Substitutions in a nanobody designed against Hsp15

The target is the heat shock protein Hsp15 from Parvularculaceae: MTHLPLAARVAPAPPPATQRIDKWLWCARIFRTRTLATKIVAEGSMRLTRGGDTMRVDKPSCLVRPGDRIAFLVGGRLRVLEVRACGLRRGPAREAALLYVDRSPQPASPLNSGKEAPCSRS

The starting design is a nanobody: EVQLQASGGGLVQAGGSLRLSCAASGSNLDIIIMAWYRQSPGKERELVAKSRGKKKYPADSVKGRFTISNDAAKNTVDLQMNSLKPEDTAVYYCNALQLLDVDGQYRVEPVWGQGTQVTVSS

Modelled complex:
């Protein structure tokens, strides 16, 4: 005999296989608003790596899928996120963190720490 | 590997104009940001303008007088300097932030050009 709640008896819809990058970034809580995510993608400074090939991303409608790696600069830091799942919604932070693996370098490694910023000349 | 070649400096009278040009060369280039910095004697190096994708960010001190432009296909960035003042006298440096993929580890590496002198006489 089972006493599962009704909600548990209805299998949740599977997450989508692909998702617009702007929505994904918002669902993953990388950007606070969807409008900001759309704007940042449109700037054309993001890169997407899939199957060893890296491409420029400048369309917010570009689709991402599990296994993709997204690289971009924000606040002077390089962020590198490997997509693990598409988001059904923008949920709380613990749920959002499950959508990706953070592969960003150490806290803004001093931009290749063995290479100090050039002195005042060259 | 990656090298930046800057040109266009020189001596000019106050009120005049100069155009600086910078070209990146090397194999497997993936430049996210190109920028111009300058350094006057006794002062710290300061950002003059940067180009990130389609967006241009002139520093407040030169807004309205200097215009940065780029050609992403050629990996070049130019700085058009109008209404020059003696205070603009400095060594100008081109800078690029290159995205590197080393065995799936992304890094951002700064590359600096040799400076070009700009001297504005009164």
């Amino acid at each position: 005999m089972t006493h599962l709640p009704l909600a548990a008896r209805v299998a949740p819809a599977p997450p989508p296989a692909t998702q617009r990058i702007d929505k994904w970034l918002w669902c993953a809580r990388i950007f606070r608003t969807r409008t900001l995510a759309t704007k940042i993608v449109a700037e054309g400074s993001m890169r997407l790596t899939r199957g060893g090939d890296t491409m420029r991303v400048d369309k917010p409608s570009c689709l991402v899928r599990p296994g993709d790696r997204i690289a971009f600069l924000v606040g002077g830091r390089l962020r590198v996120l490997e997509v693990r799942a598409c988001g059904l919604r923008r949920g709380p932070a613990r749920e959002a963190a499950l959508l990706y693996v953070d592969r960003s370098p150490q806290p803004a490694s001093p931009l290749n720490s063995g290479k100090e910023a050039p002195c005042s000349r060259s | 590997e990656v090298q930046l070649q800057a040109s266009g400096g020189g001596l000019v009278q106050a009120g005049g104009s100069l155009r600086l040009s910078c070209a990146a060369s090397g194999s497997n280039l993936d430049i996210i940001i190109m920028a111009w910095y300058r350094q006057s004697p006794g002062k710290e190096r300061e950002l003059v303008a940067k180009s990130r994708g389609k967006k241009k960010y002139p520093a407040d001190s030169v807004k309205g007088r200097f215009t940065i432009s780029n050609d992403a296909a050629k990996n070049t960035v130019d700085l058009q300097m109008n209404s020059l003042k003696p205070e603009d006298t400095a060594v100008y440096y081109c800078n690029a932030l290159q995205l590197l993929d080393v065995d799936g580890q992304y890094r951002v590496e700064p590359v600096w050009g040799q400076g070009t002198q700009v001297t504005v006489s009164s």

All structures and outcomes here come from prediction, not experiment, and real binding may differ. Residues are numbered sequentially along each chain, without an antibody numbering scheme.

The nanobody initially uses all three loops, mainly against the target's strands. CDR1 meets target Arg47 and Leu73, while CDR2 reaches Glu43, at a helix end, and nearby Ser45. CDR3 lies across target Thr49, Thr54, Arg69, Ala71, Leu78 and Val80. Each trial modifies the best design so far, called the template.

(1) I33Q replaces a CDR1 isoleucine that rests against target Leu73. The predicted effect is enhanced binding, and the variant becomes the template. Gln33 only grazes Leu73, but the nanobody shifts: its Arg52 settles against that leucine, and its Lys54 leans on target Glu43 while losing a salt bridge to target Asp58. The benefit may come from this repositioning.

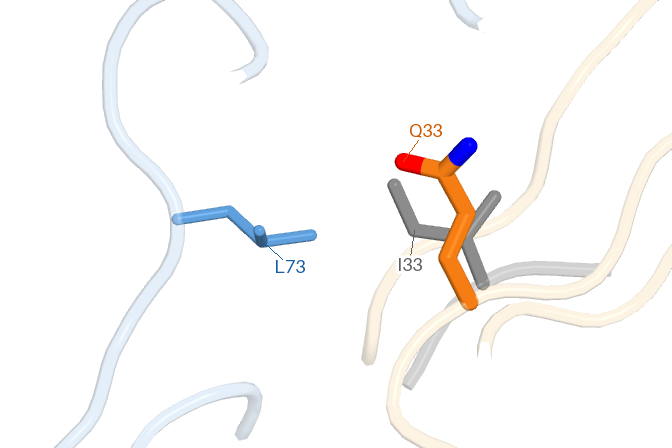
I33Q beside target Leu73, with the old side chain gray, the new one orange and target residues blue. Only one of the repeated predictions is pictured each time, with dashes for its possible hydrogen bonds; some don't hold up in repeat predictions, and the text doesn't count them.

(2) D30Q+K55R+L99I alters binder Asp30, salt-bridged to target Arg47; Lys55, against target Glu43; and Leu99, against target Arg47 and Leu78. The model flags a large affinity loss, so the template stays. Gln30 hydrogen-bonds to Arg47 and the target's Thr54 backbone, and Arg55 pairs with Glu43. However, Ile99 reaches only Leu78, and binder Tyr106 loses its bond to Thr54. Poorer packing around Arg47 may contribute, although no substitution is isolated.

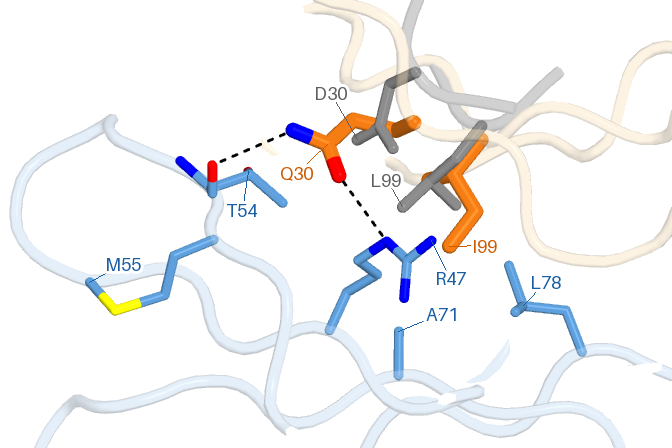
L99I and D30Q among target Arg47, Thr54, Met55, Ala71 and Leu78.

(3) G53Q+K54R changes CDR2, where Gly53 skims target Glu43, Gly44 and Ser45, and Lys54 holds Glu43 through packing and a backbone hydrogen bond. With this pair, predicted binding weakens, and neither is kept. Gln53 lies against Gly44, and Arg54 retains the lysine's contacts while adding a salt bridge to target Asp58. These gains do not explain the decline; the loop may need glycine's backbone freedom.

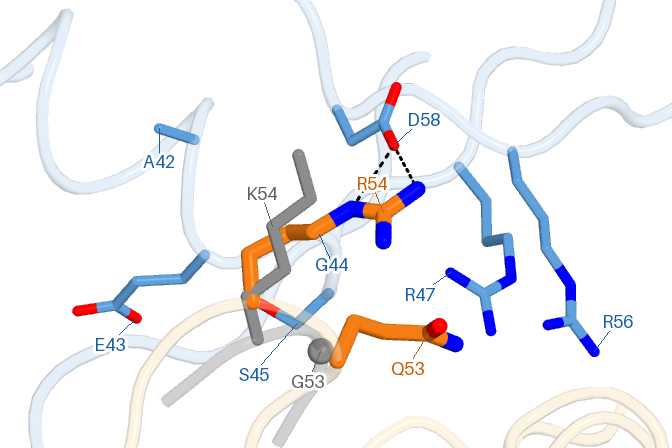
K54R and G53Q near target Glu43, Gly44, Ser45 and Asp58.

(4) L97I+Y106F+P110L changes CDR3. Leu97 brushes target Leu73 and Pro110 has no stable partner, while Tyr106 covers target Thr49, Ala71 and Val80 and hydrogen-bonds to Thr49 and Thr54. The prediction is essentially unchanged binding, and the template stands. In a shifted pose, Ile97 contacts target Leu73 and Leu111, and Leu110 remains free. Phe106 preserves the ring's packing without the hydrogen bonds, suggesting that the hydroxyl is dispensable unless other gains mask its loss.

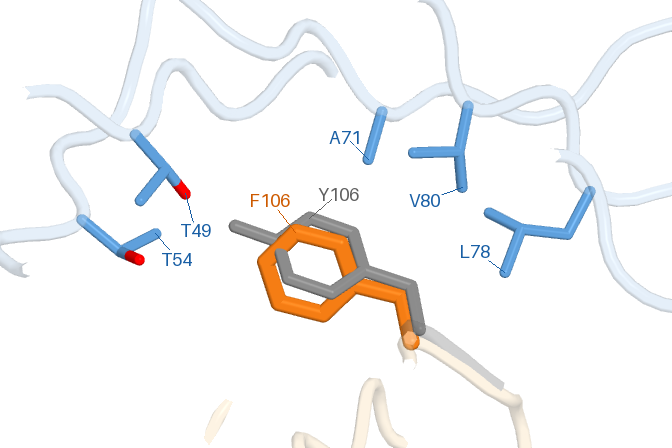
Y106F with target Thr49, Thr54, Ala71, Leu78 and Val80.

(5) K50E+D101T reverses the charge of binder Lys50, which has no lasting target contact, and replaces Asp101, which grazes target Thr49. A probable affinity loss is predicted, and both are dropped. Glu50 finds no partner, Thr101 just reaches target Thr54, and binder Tyr106 loses its bond to that threonine. Such small contact changes leave the cause unclear.

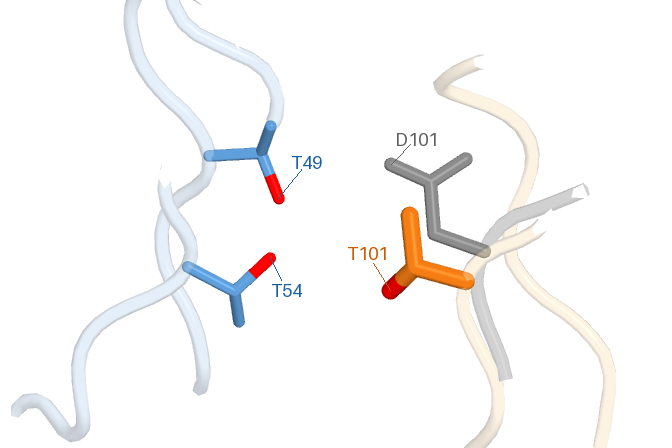
D101T beside target Thr49 and Thr54.

(6) Y106R replaces the binder ring that covers target Thr49, Ala71 and Val80. With it, predicted binding weakens sharply, and tyrosine is retained. The model cannot place the variant reliably, so no new contacts can be described. Given the apparent tolerance of phenylalanine, this largely nonpolar patch probably needs a flat hydrophobic group, which flexible, charged arginine supplies poorly.

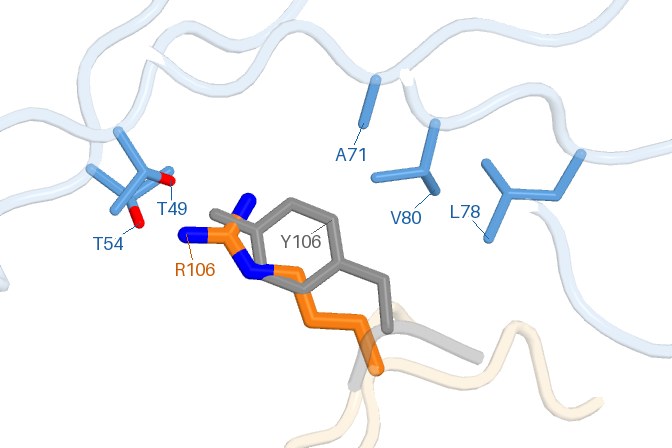
Y106R, overlaid on the earlier pose, with target Thr49, Thr54, Ala71, Leu78 and Val80.

(7) I32F+R52T+L97G alters the binder around target Leu73: Ile32 and Arg52 lie against it, Arg52 also meets target Ser45, and Leu97 touches it lightly. The predicted result is much reduced binding, and the template is unchanged. Again no dependable pose emerges. A bulky ring at 32, with shorter residues at 52 and 97, may spoil the fit around Leu73, but their effects cannot be separated.

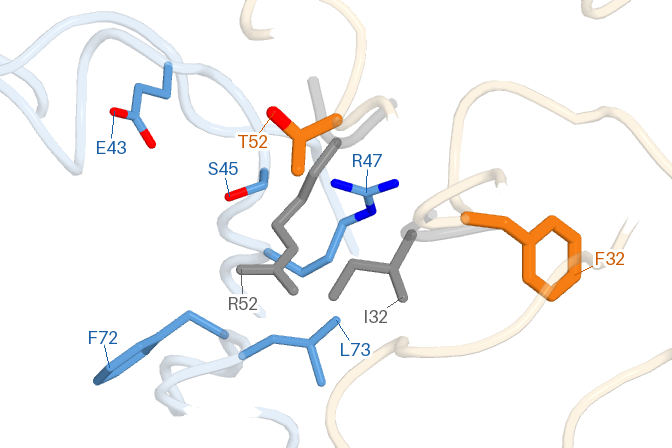
I32F and R52T, overlaid on the earlier pose, near target Ser45, Arg47 and Leu73.

(8) I32L+R52L revisits binder Ile32, against target Leu73, and Arg52, against target Ser45 and Leu73. The model points to an affinity gain, and this becomes the template. Leu32 spans target Arg47 and Leu73, while Leu52 keeps Ser45. As the pose adjusts, the backbones of binder Asn28 and Leu29 hydrogen-bond to Arg47, which loses binder Asp30 and Leu99. Leucines plausibly suit this surface by offering nonpolar packing without a charge to bury.

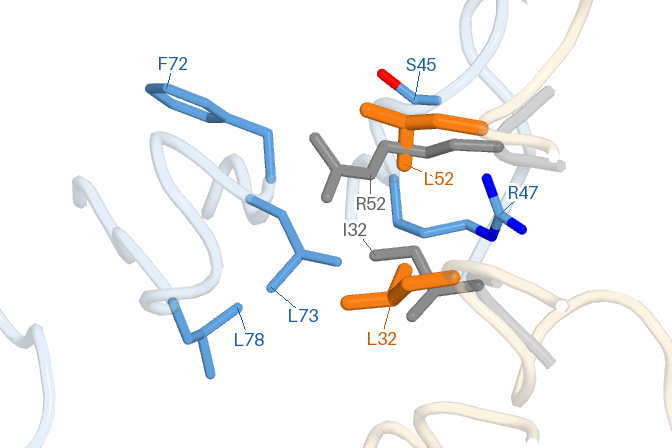
I32L and R52L near target Ser45, Arg47, Phe72, Leu73 and Leu78.

(9) Q98D+D103G changes two CDR3 residues that make no persistent target contact. With them, modelled binding weakens, and they are discarded. The nanobody adopts a different pose, with Asp98 still unengaged and Gly103 skimming target Arg69 and Arg103. The contacts offer little explanation, though moving a charge and adding flexibility could reshape the loop.

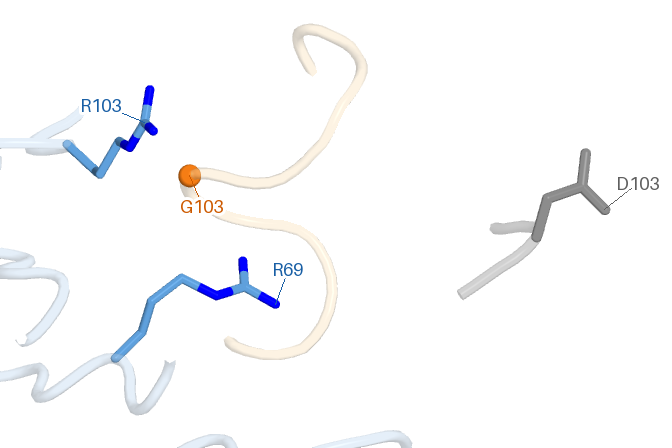
D103G near target Arg69 and Arg103, with the old binder overlaid on the new pose.

(10) K55R+K56L replaces binder Lys55, against target Glu43, and Lys56, which has no regular partner. The prediction is reduced binding, so the template remains. Arg55 forms a salt bridge with Glu43 but sits near the like charge of target Lys39, and Leu56 engages nothing. Binder Asn28 and Leu29 also release target Arg47. Repulsion may offset the new bridge, although the arginine's own effect is uncertain.

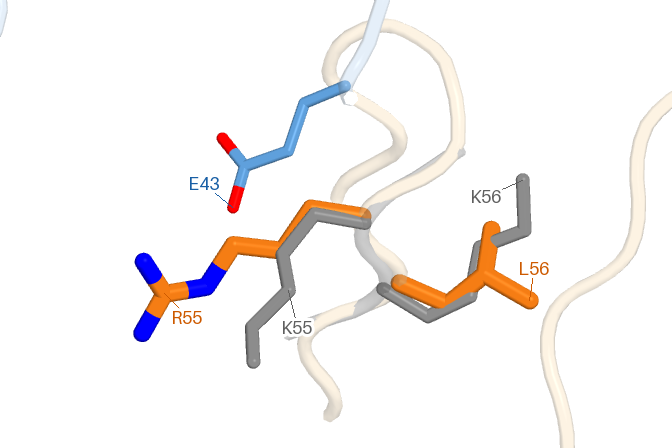
K55R and K56L with target Glu43, the old binder overlaid on the new pose.

(11) V108W enlarges a CDR3 valine that touches target Leu73 and Leu78. A large affinity loss is predicted, and the substitution is rejected. Trp108 contacts only Leu78, and target Arg47 exchanges binder Asn28 and Leu29 for Asp30 and Leu99. Although the surface is hydrophobic, the indole is probably too large to sit there without disturbing the fit.

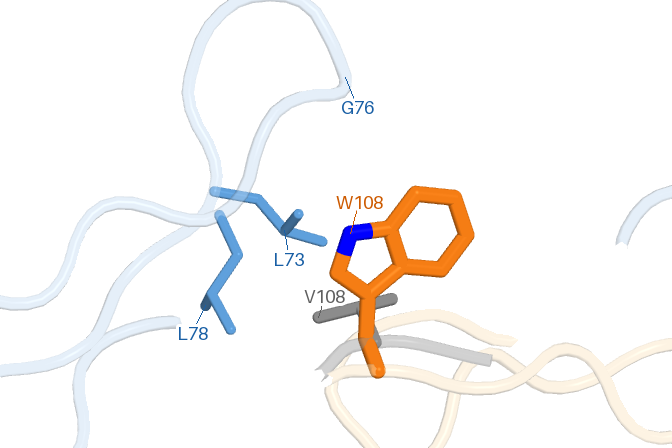
V108W beside target Leu73, Gly76 and Leu78.

(12) L29F+G53T+R107Y touches every loop. Binder Leu29 bonds to target Arg47 through its backbone and rests on target Met55 and Arg56; Gly53 skims target Glu43 to Ser45; and Arg107 meets target Pro105. With these, predicted binding weakens, and the template is kept. The pose moves, Thr53 hydrogen-bonds to target Glu43, Gly44 and Arg56, and Tyr107 retains Pro105, but Phe29 disengages. That loss, or again the removal of glycine, may outweigh the new bonds.

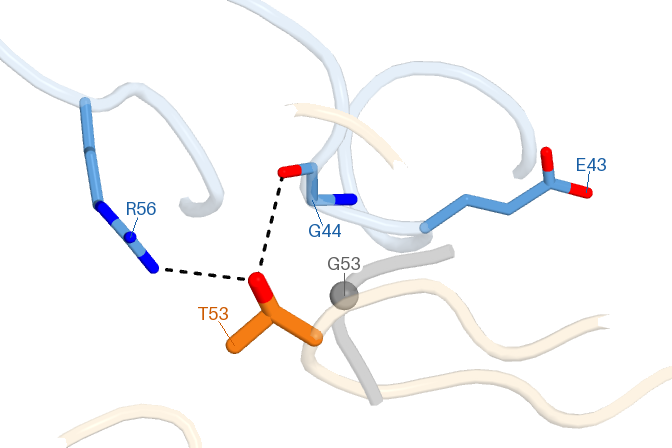
G53T near target Glu43, Gly44 and Arg56, with the old binder overlaid on the new pose.

(13) Y57T+D101I+V108T replaces binder Tyr57, which brushes target Glu43; Asp101, now without a partner; and Val108, against target Leu73 and Leu78. The predicted effect is enhanced binding, giving a new template. Thr57 is free, Ile101 rests on target Thr54, and valine-sized Thr108 keeps Leu78. The nanobody shifts so that Asp30 regains target Arg47 and Leu52 reaches Leu73, while Asn28 and Leu29 withdraw. Isoleucine's new nonpolar contact is a plausible contributor, but the credit cannot be divided.

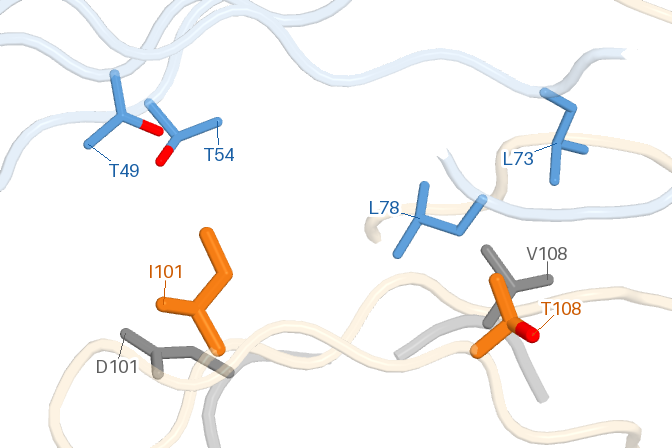
V108T and D101I with target Thr49, Thr54, Leu73 and Leu78.

(14) L99V+I101L modifies binder Leu99, against target Arg47 and Leu78, and Ile101, against target Thr54. The model indicates a likely affinity loss, and neither is adopted. Val99 keeps only Leu78, and Leu101 leaves Thr54 to graze target Arg69. Both remain hydrophobic, so side-chain length and branching seem to matter here.

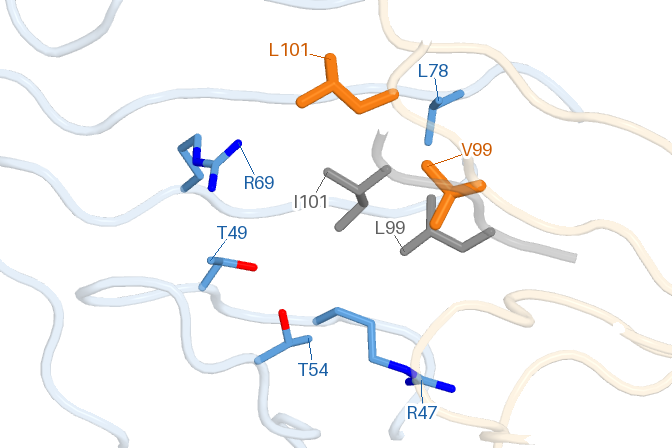
L99V and I101L among target Arg47, Thr49, Thr54, Arg69 and Leu78.

(15) D30R reverses the charge of the binder aspartate paired with target Arg47. With it, predicted binding holds roughly steady, and the template stands. Arg30 gives up Arg47 and lies against target Thr54. The salt bridge therefore appears to add little, or to be replaceable by this contact.

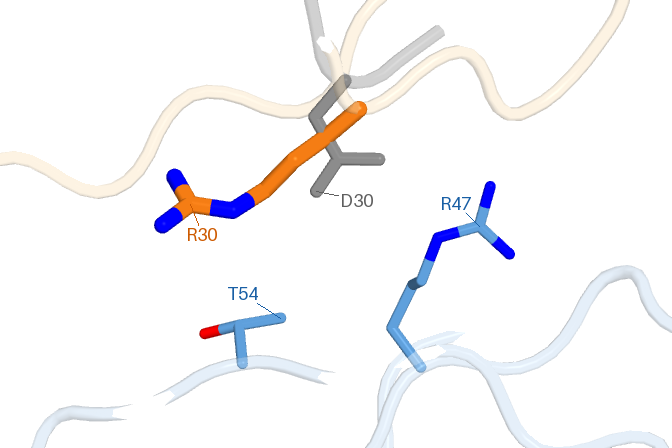
D30R beside target Arg47 and Thr54.

The best design comes from trial 13 and carries I32L+I33Q+R52L+Y57T+D101I+V108T. It has a confidently modelled interface and is predicted to bind far better than the start.

Its sequence is: EVQLQASGGGLVQAGGSLRLSCAASGSNLDILQMAWYRQSPGKERELVAKSLGKKKTPADSVKGRFTISNDAAKNTVDLQMNSLKPEDTAVYYCNALQLLIVDGQYRTEPVWGQGTQVTVSS

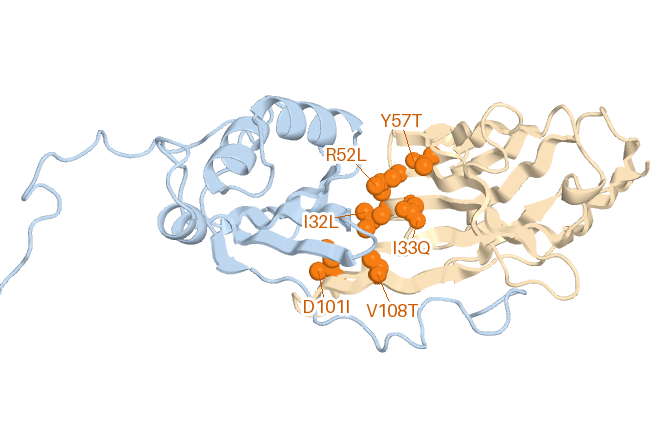
The final complex, with the target pale blue, the binder pale orange and side chains that differ from the start as orange spheres.

The predictions favor closely fitted, mostly nonpolar side chains against this target. The clearest preference is an aromatic ring at binder position 106, over target Ala71 and Val80. Leucines at 32, 52 and 99 cover target Ser45, Leu73, Leu78 and the stem of Arg47. Isoleucine at 101 meets target Thr54, and a small residue at 108 suits Leu78. Glutamine is preferred to isoleucine at 33, while backbone hydrogen bonds from binder Ile31, Lys54 and Gly104 hold target Arg47, Glu43 and Arg69, respectively.

The predictions argue most directly against arginine at 106 and tryptophan at 108. They also discourage replacing binder Gly53, Lys55 or Leu99, though these were only changed in combination. Added salt bridges and hydrogen bonds give no reliable predicted gain, so shape appears the better guide.